A tryptophan stands out among the strands and loops that form one site on the phage-like element PBSX protein xkdM. This protein, or possibly one domain of it, is the target, and the binder is a nanobody (VHH). Nothing here was measured: the structures and the effects on binding are all computed predictions.

Target sequence: MPDFNPNRVMHGNGGTAWWNGKKLTTLQSVEAKVTGDFEDINVCGDPATYRIYNGYLGEGTLVWLKIDSDVLVQMAEAFRTGIMPEITVITAQTQKGTNKVERVAYSDITVDEFMLAKFEKKAKTEQEVPFKFGNFEILETL

Starting nanobody: QVQLVESGGGLVQAGGSLRLSCAASGSTLGLHTSGWYRQAPGKQRELVAAILRNGVIFYADSVKGRFTLSRDNAKNTVYLQMNSLKPEDTAVYYCNVRRGLNYWGQGTQVTVSS

Backbone model:
């Protein structure tokens, strides 16, 4: 039987993220995924379908409760001037029972859209930033 | 082959300072993510500070404001200035370069006495 320790089960409340080195203290969620680009091929006389790997696309979304305008100002200036900043995201999730950390850095980031305003009466305002990434590095593992 | 040589470790009183150096050969530090990890006895190796390929520097929360990471590309060397040292900073400090694979130095001992 594999060793099972309930204290090693990961929980989302242990998650943190950084935008260009600034910790997102009100982080609500993060998702980052890598999708492979595969091409099917068929060889004459062979009924099998084979797959060729052509690379990957990285995509993610950060959501946090809005407490300042730092990201809004950065993105607004970048879009207005056409001078796009170099953006780095780091995510981390701590395994509560062991204090081990799973940490990933994402680079070569582009942001194709951002919200100038999104709010509702009687609701907390969230900053949602979808991004694409060209590179990722696993800095720490469980 | 990639070689990393750490230096600058030692024994220091709490509140003191040390400067760690990591000289690299066989790899250009400025092209890769590099930095420092540390491992205390009985604990897992943890990230202390890293400088990413794009120049962005990350610090672990436990050292932010006390430690400063820098890189001298002409000398192919990365530095960790450690100020306001605490006994909990006691560990073996390892230099790291991420060039497809992780490359590690042999480590330098830092001991902070109270």
């Amino acid at each position: 039987m594999p060793d099972f320790n309930p204290n090693r089960v990961m929980h989302g409340n242990g998650g943190t993220a950084w935008w260009n080195g600034k910790k997102l203290t009100t982080l609500q969620s993060v998702e980052a995924k890598v999708t492979g680009d595969f091409e099917d091929i068929n060889v004459c006389g062979d009924p099998a379908t084979y797959r060729i790997y052509n690379g990957y696309l990285g995509e993610g979304t950060l959501v946090w409760l809005k407490i300042d305008s730092d990201v809004l100002v950065q993105m607004a200036e970048a879009f207005r001037t056409g001078i796009m900043p170099e953006i780095t995201v780091i995510t981390a999730q701590t395994q509560k029972g062991t204090n081990k950390v799973e940490r990933v850095a994402y680079s070569d980031i582009t942001v194709d859209e951002f919200m100038l305003a999104k709010f509702e009466k009687k609701a907390k305002t969230e900053q949602e930033v979808p991004f694409k990434f060209g590179n990722f590095e696993i800095l720490e593992t469980l | 082959q990639v070689q990393l040589v750490e230096s600058g470790g030692g024994l220091v009183q709490a509140g003191g300072s040390l400067r760690l150096s990591c000289a690299a050969s066989g790899s250009t530090l400025g092209l890769h993510t590099s930095g420092w990890y540390r491992q205390a006895p009985g604990k897992q190796r943890e990230l202390v500070a890293a400088i990413l390929r794009n120049g962005v520097i990350f610090y672990a929360d436990s050292v932010k404001g006390r430690f400063t990471l820098s890189r001298d590309n002409a000398k192919n060397t990365v530095y960790l200035q450690m100020n306001s040292l605490k006994p909990e900073d006691t560990a073996v400090y390892y230099c790291n370069v991420r060039r497809g694979l992780n490359y590690w130095g042999q480590g330098t001992q830092v001991t902070v006495s109270s």

Numbering runs sequentially along each chain and follows no antibody scheme. Each step mutates the parent sequence, meaning the best design so far, and is compared with it. At the outset, the nanobody cannot be placed reliably on the target.

## Step 1: F58D

Should we worry that F58D, in the binder's CDR2 loop, might wreck binding?

No, predicted binding stays about the same. An aromatic ring gives way to a small acid, but neither version settles into a dependable position, so there are no contacts to compare. The starting design remains the parent.

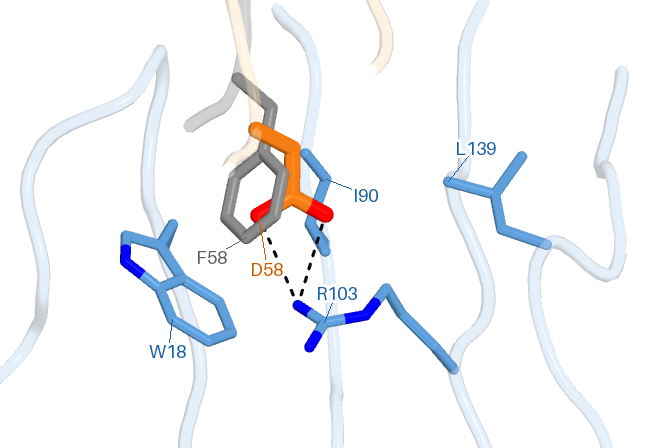
F58D near target W18, I90, R103 and L139, with the old side chain gray, the new one orange and target residues blue. Each close-up shows one of several predicted models, with close polar atoms joined by dashes; only those that persist from model to model count as bonds in the text.

## Step 2: T33R, N54Y, R98S

Is it true that T33R in CDR1, N54Y in CDR2 and R98S in CDR3 together loosen binding?

Yes, this variant is predicted to bind less tightly. Two small polar side chains become bulky, and a long basic one becomes small. With neither design placed reliably, contacts cannot explain the decline, and the mutations are dropped.

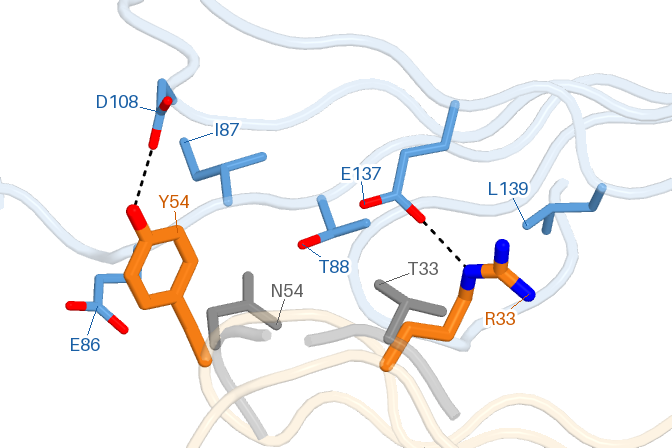
N54Y and T33R near target E86, T88, D108 and E137.

## Step 3: V56F

Is V56F, in CDR2, deleterious to binding?

No, it is predicted to be highly advantageous. The nanobody now takes up a credible position, with F56 lying against the target's loop residues N20 and G21 and strand residues T88 and I90. A broad, flat ring probably covers this patch as the short valine cannot, since glycine leaves the backbone accessible and threonine and isoleucine offer nonpolar surface. V56F joins the parent sequence.

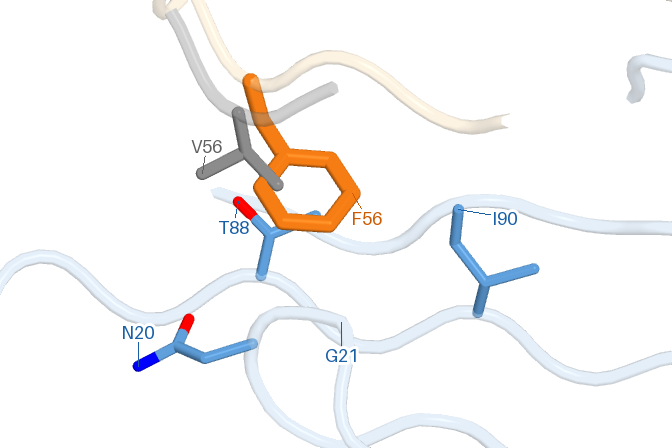
V56F with target N20, G21, T88 and I90.

## Step 4: L52F, F56L, R98P

What is the expected outcome of L52F and F56L in CDR2, together with R98P in CDR3?

Binding is likely impaired. L56 keeps the target's N20 and T88 but loses G21 and I90. F52 retains target A105 and trades L139 for T88 and I90. Proline rests against target E137 and L139, but cannot reproduce R98's salt bridge to E137 or its hydrogen bond to the I138 backbone.

The binder gains a hydrogen bond between T33 and target E137, involving backbone, and a salt bridge from R53 to target D108. These apparently fail to offset the losses, and the parent stays.

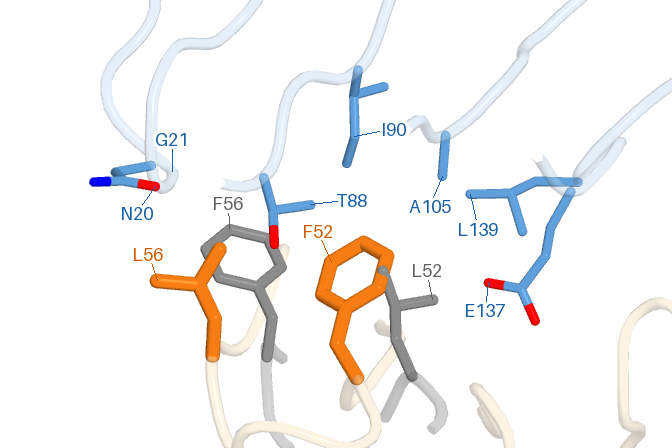
F56L and L52F with target N20, G21, T88, I90, A105 and L139.

## Step 5: R53S, N54S, F58N

What do the CDR2 mutations R53S, N54S and F58N mean for binding?

Predicted binding is sharply reduced, and the nanobody loses its defined position. In the parent, R53 only brushes the target's N135 and E137, whereas N54 hydrogen-bonds to E86 and T88, and F58 rests on W18, I90 and R103. Shrinking all three probably strips too much support from around F56, though no single mutation can be blamed. None is kept.

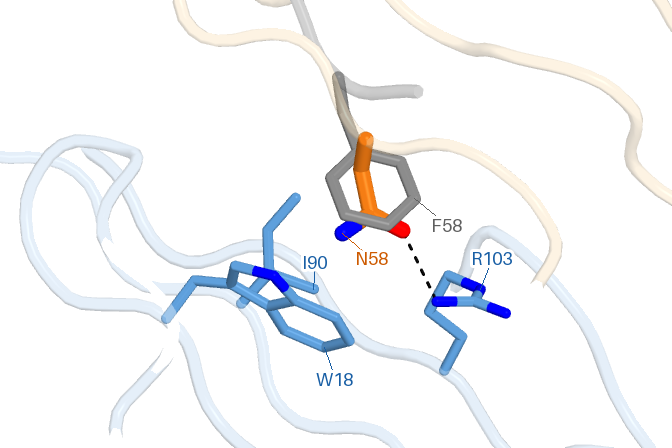
F58N with target W18, I90 and R103.

## Step 6: L52Q, R98K

Is there reason to fear that L52Q and R98K might spoil binding?

Yes, binding is predicted to worsen greatly, with no reliable placement left. The parent's L52 sits against the target's nonpolar A105 and L139, where a polar amide may be costly to bury. Lysine keeps the charge of R98 but may engage target E137 and I138 differently. This step cannot separate the two effects, and both mutations are discarded.

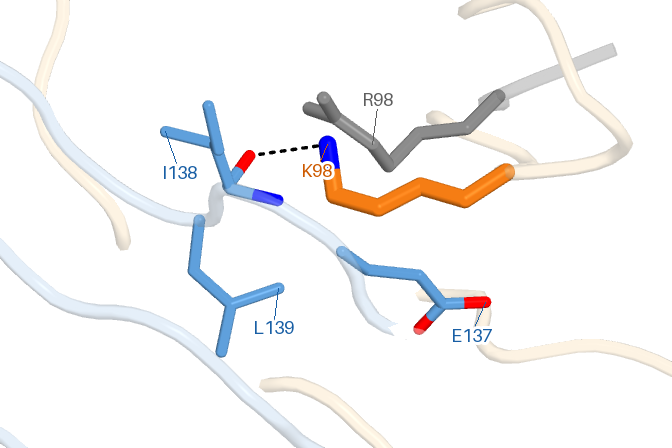
R98K with target E137, I138 and L139.

## Step 7: R53Q, F58D

True or false: does the variant with R53Q and F58D bind less tightly than the parent?

False; it is predicted to bind more tightly. D58 gives up the ring's contact with target W18, stays against I90 and forms a salt bridge with R103. Q53, like the arginine before it, only grazes target N135 and E137. The binder's framework residue L47 shifts from target L139 to R103.

The new charge pair is a plausible reason, although R53Q may contribute. F58D made no apparent difference in step 1, perhaps because without F56 there was no settled interface to improve. Both mutations are carried forward.

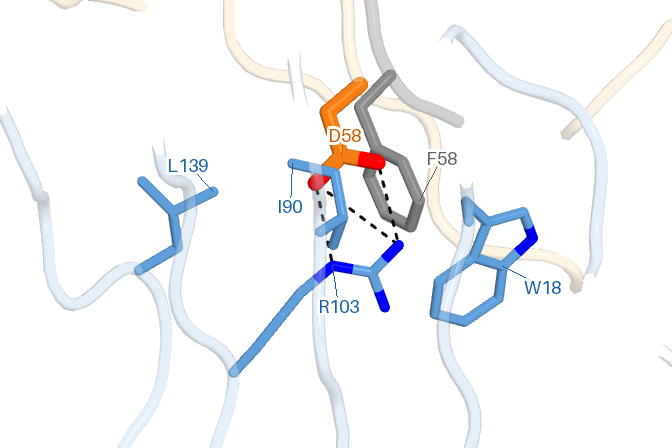
F58D with target W18, I90, R103 and L139.

## Step 8: Y59F, R98K, R99E

Are Y59F in CDR2 and R98K and R99E in CDR3 harmful to binding?

No, together they are predicted to help. K98 lacks arginine's salt bridge to target E137, but lies against E137 and L139 and keeps the hydrogen bond to the I138 backbone. Position 59 still only skims target R103, and position 99 has no lasting contact before or after. The binder's Q53 gains a hydrogen bond to target N135.

These contacts do not single out a cause. Lysine is evidently acceptable at 98 here, which casts suspicion on L52Q in step 6. All three mutations enter the parent sequence.

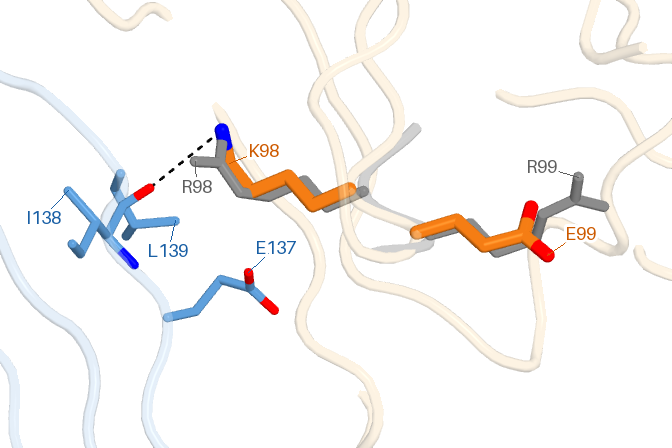
R98K and R99E with target E137, I138 and L139.

## Step 9: T33M

How is T33M, in CDR1, expected to compare with the parent?

It is likely to bind less well. T33 both touches the target's E137 and hydrogen-bonds to it. Methionine keeps the touch but loses the bond, and the binder's K98 also slips off E137. A small hydroxyl-bearing side chain seems to suit this acidic neighbor better than a long nonpolar one, so threonine stays.

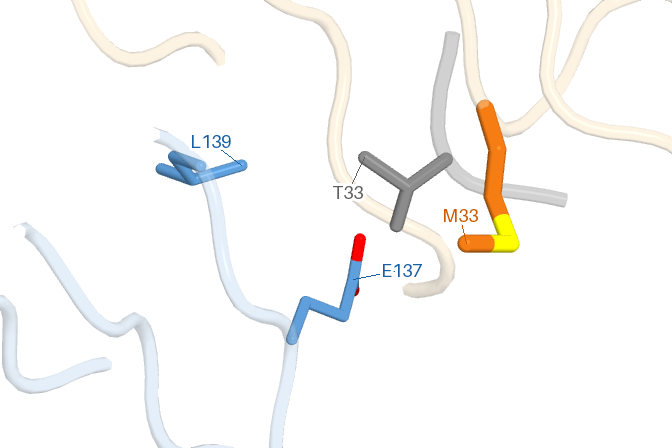
T33M with target E137 and L139.

## Step 10: F56L

What is the consequence of F56L on its own?

Modelled binding is greatly reduced. Of the target's N20, G21, T88 and I90, leucine holds only N20. The binder's Q53 loses its hydrogen bond to target N135, while framework Q44 gains one to K100. Because leucine is also hydrophobic, this single mutation suggests that the patch needs the size and flat shape of the ring. F56 is retained.

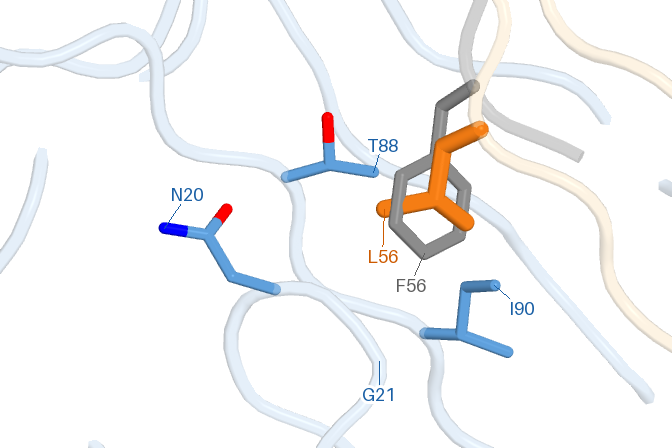
F56L with target N20, G21, T88 and I90.

## Step 11: F56L, F59S, K98R

Should we be concerned about combining F56L with F59S and K98R?

Yes, binding is predicted to be much worse. L56 reaches the target's N20 and T88 but misses G21 and I90, and S59 remains marginal to R103. R98 hydrogen-bonds to the backbone of target I138 and L139 but no longer lies against E137.

The binder's D58 gains packing against target R103, but T33 loses its packing with E137, framework Y37 its packing with L139, and Q53 its bond to N135. Given step 10, the missing ring could be enough to explain the decline. The parent is unchanged.

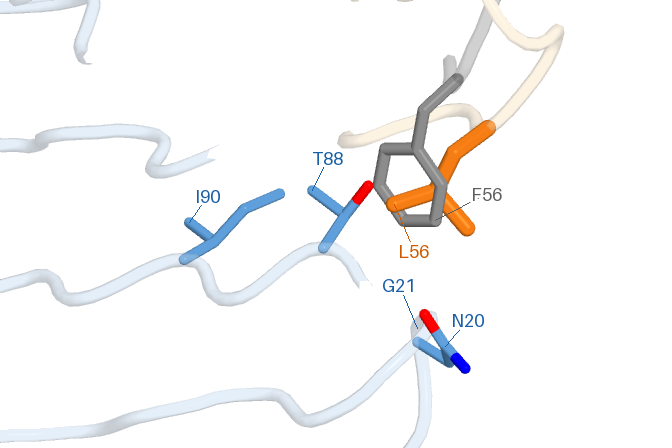
F56L with target N20, G21, T88 and I90.

## Step 12: T33L, D58S, F59Y

Is it true that T33L, D58S and F59Y together weaken binding?

Yes, predicted binding is far weaker, and the nanobody can no longer be placed with confidence. Leucine has no hydroxyl to offer the target's E137, and serine has no charge to pair with R103. Those losses seem likelier causes than restoring tyrosine at the peripheral position 59, though this step isolates neither. The variant is set aside.

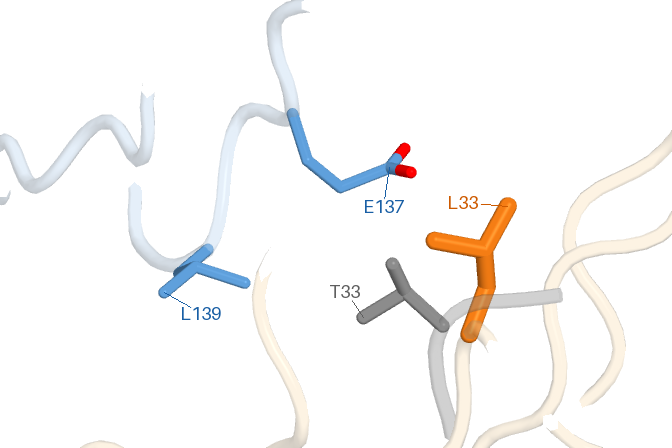
T33L with target E137 and L139, the variant laid onto the parent's pose.

## Step 13: L52F, F59T

Are L52F and F59T deleterious?

Yes, they are predicted to be strongly so. F52 extends leucine's contact with target A105 to I90 and L139, T59 stays at the fringe of R103, and the binder's D61 gains a salt bridge to target K23. However, the hydrogen bonds from binder T33 to target E137 and from Q53 to N135 disappear.

The bulkier residue at 52 may nudge the loops out of register, though F59T could also matter. Added contacts need not make a better interface, and neither mutation is kept.

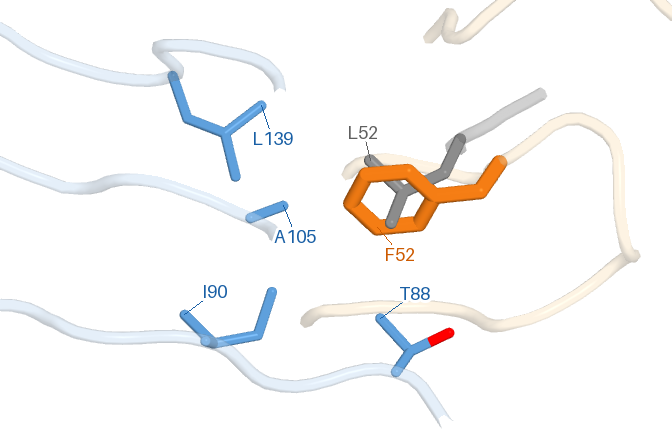
L52F with target T88, I90, A105 and L139.

## Step 14: F56V, D58F, F59Y

What outcome is expected from F56V, D58F and F59Y, which restore three starting residues?

Binding is likely much impaired. V56 touches only the target's T88. F58 lies against W18, I90 and R103 but cannot form the salt bridge, and Y59 has no steady contact. The binder's L47 and L52 pick up target L139, while Y37 loses it, L47 leaves R103 and K98 leaves E137. A ring at 58 apparently cannot stand in for one at 56, and the parent stays.

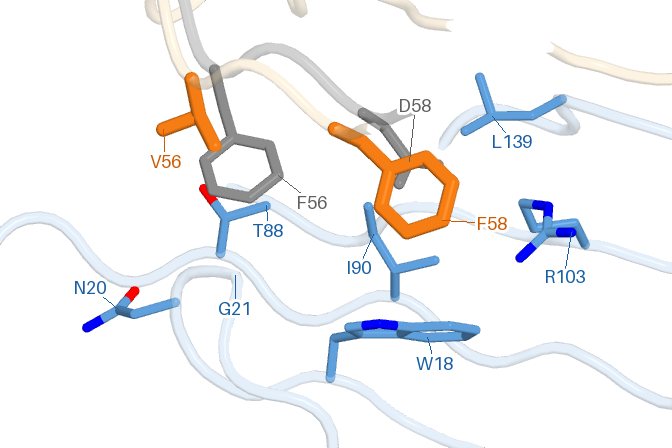
D58F and F56V with target W18, N20, G21, T88, I90 and R103.

## Step 15: F56N

What does F56N do to binding?

It sharply reduces predicted binding and leaves the nanobody without a dependable position. Asparagine could in principle hydrogen-bond to the target's N20 or T88, but it is small and polar, and probably cannot cover the surface from G21 to I90. The parent keeps its phenylalanine.

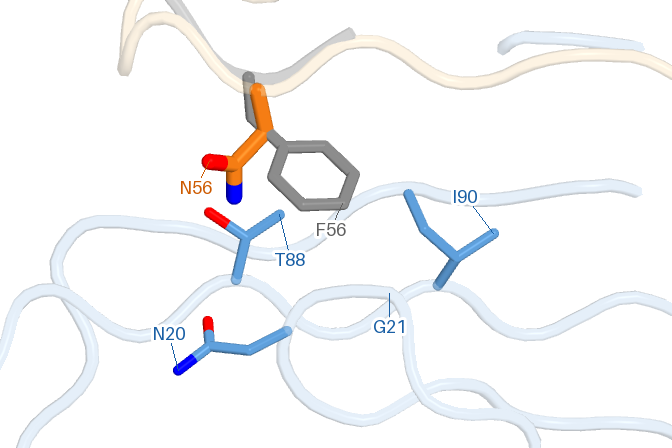
F56N with target N20, G21, T88 and I90, the variant laid onto the parent's pose.

## Step 16: N54V, F56R

Should we worry about N54V together with F56R?

Yes, binding is predicted to deteriorate badly, again with no trustworthy placement. Valine's side chain cannot make the hydrogen bonds that N54 forms with the target's E86 and T88. Arginine is large, but puts a flexible, charged group where the ring covered an uncharged patch. Either could be responsible, and both are dropped.

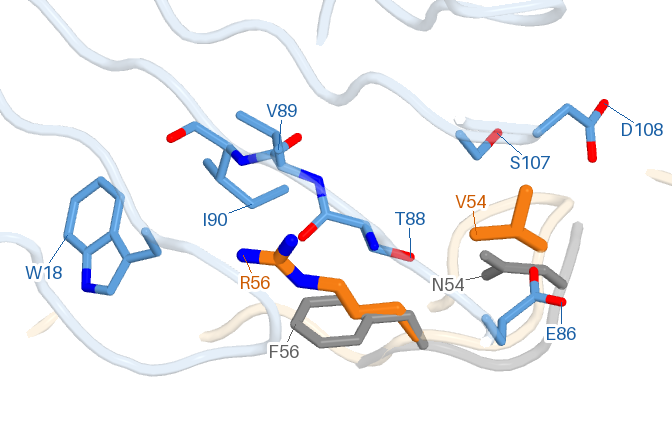
N54V and F56R near target E86, T88 and I90, the variant laid onto the parent's pose.

## Step 17: G30S, Q53R, F56V

True or false: does G30S in CDR1, combined with Q53R and F56V, give looser binding?

True, it is predicted to be far looser. Position 30 makes no lasting contact as either residue. R53 exchanges the hydrogen bond to target N135 for salt bridges with E86 and D108, while V56 retains only N20.

The binder's L52 and D58 gain packing against target T88 and R103, respectively. In the framework, Q44 parts from target K100, and L47 loses both R103 and its backbone hydrogen bond with E140. The new salt bridges apparently cannot make up for the lost ring, so the parent stands.

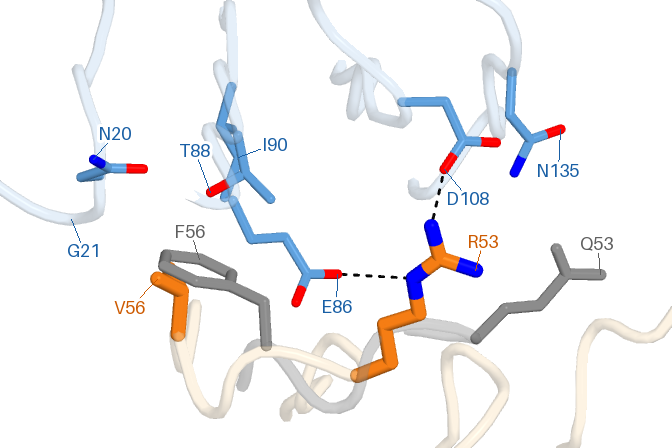
F56V and Q53R with target N20, G21, E86, T88, I90, D108 and N135.

## What the target wants

The best design comes from step 8 and carries R53Q, V56F, F58D, Y59F, R98K and R99E. It is predicted to bind far better than the starting nanobody, with moderate confidence in the modelled interface.

Final nanobody: QVQLVESGGGLVQAGGSLRLSCAASGSTLGLHTSGWYRQAPGKQRELVAAILQNGFIDFADSVKGRFTLSRDNAKNTVYLQMNSLKPEDTAVYYCNVKEGLNYWGQGTQVTVSS

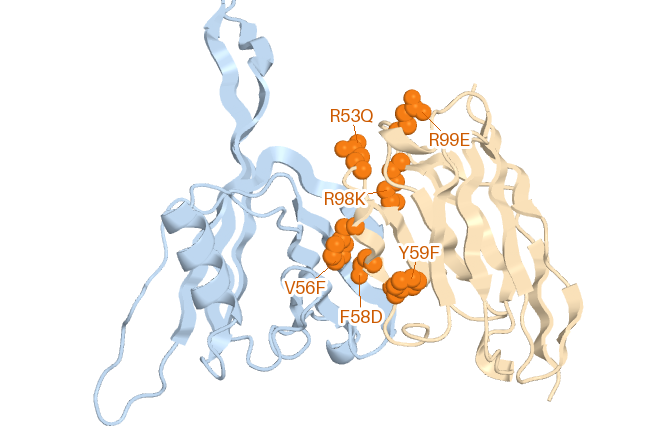
The whole final complex, with the target pale blue, the binder pale orange and side chains that differ from the start shown as orange spheres.

Above all, the predictions favor phenylalanine at binder position 56, spread over the target's N20, G21, T88 and I90. Around it in CDR2, they favor an acid at 58 to pair with target R103, asparagine at 54 to hydrogen-bond with E86 and T88, glutamine at 53 to reach N135, and leucine at 52 against A105. These surrounding preferences are less certain, since they rest on combined mutations.

Across the site, the predictions favor threonine at binder position 33, hydrogen-bonded to target E137, and a long basic residue at 98 that reaches the I138 backbone and lies along L139. The framework helps too, with Y37 meeting target L139, Q44 meeting K100, and L47 meeting R103 and E140. Binder positions 59 and 99 have little direct role.

The predictions argue against smaller, polar or charged replacements for F56, against a nonpolar residue at 33 and, more tentatively, against a bulky or polar one at 52. Extra salt bridges elsewhere are not expected to repay the loss of the ring at 56.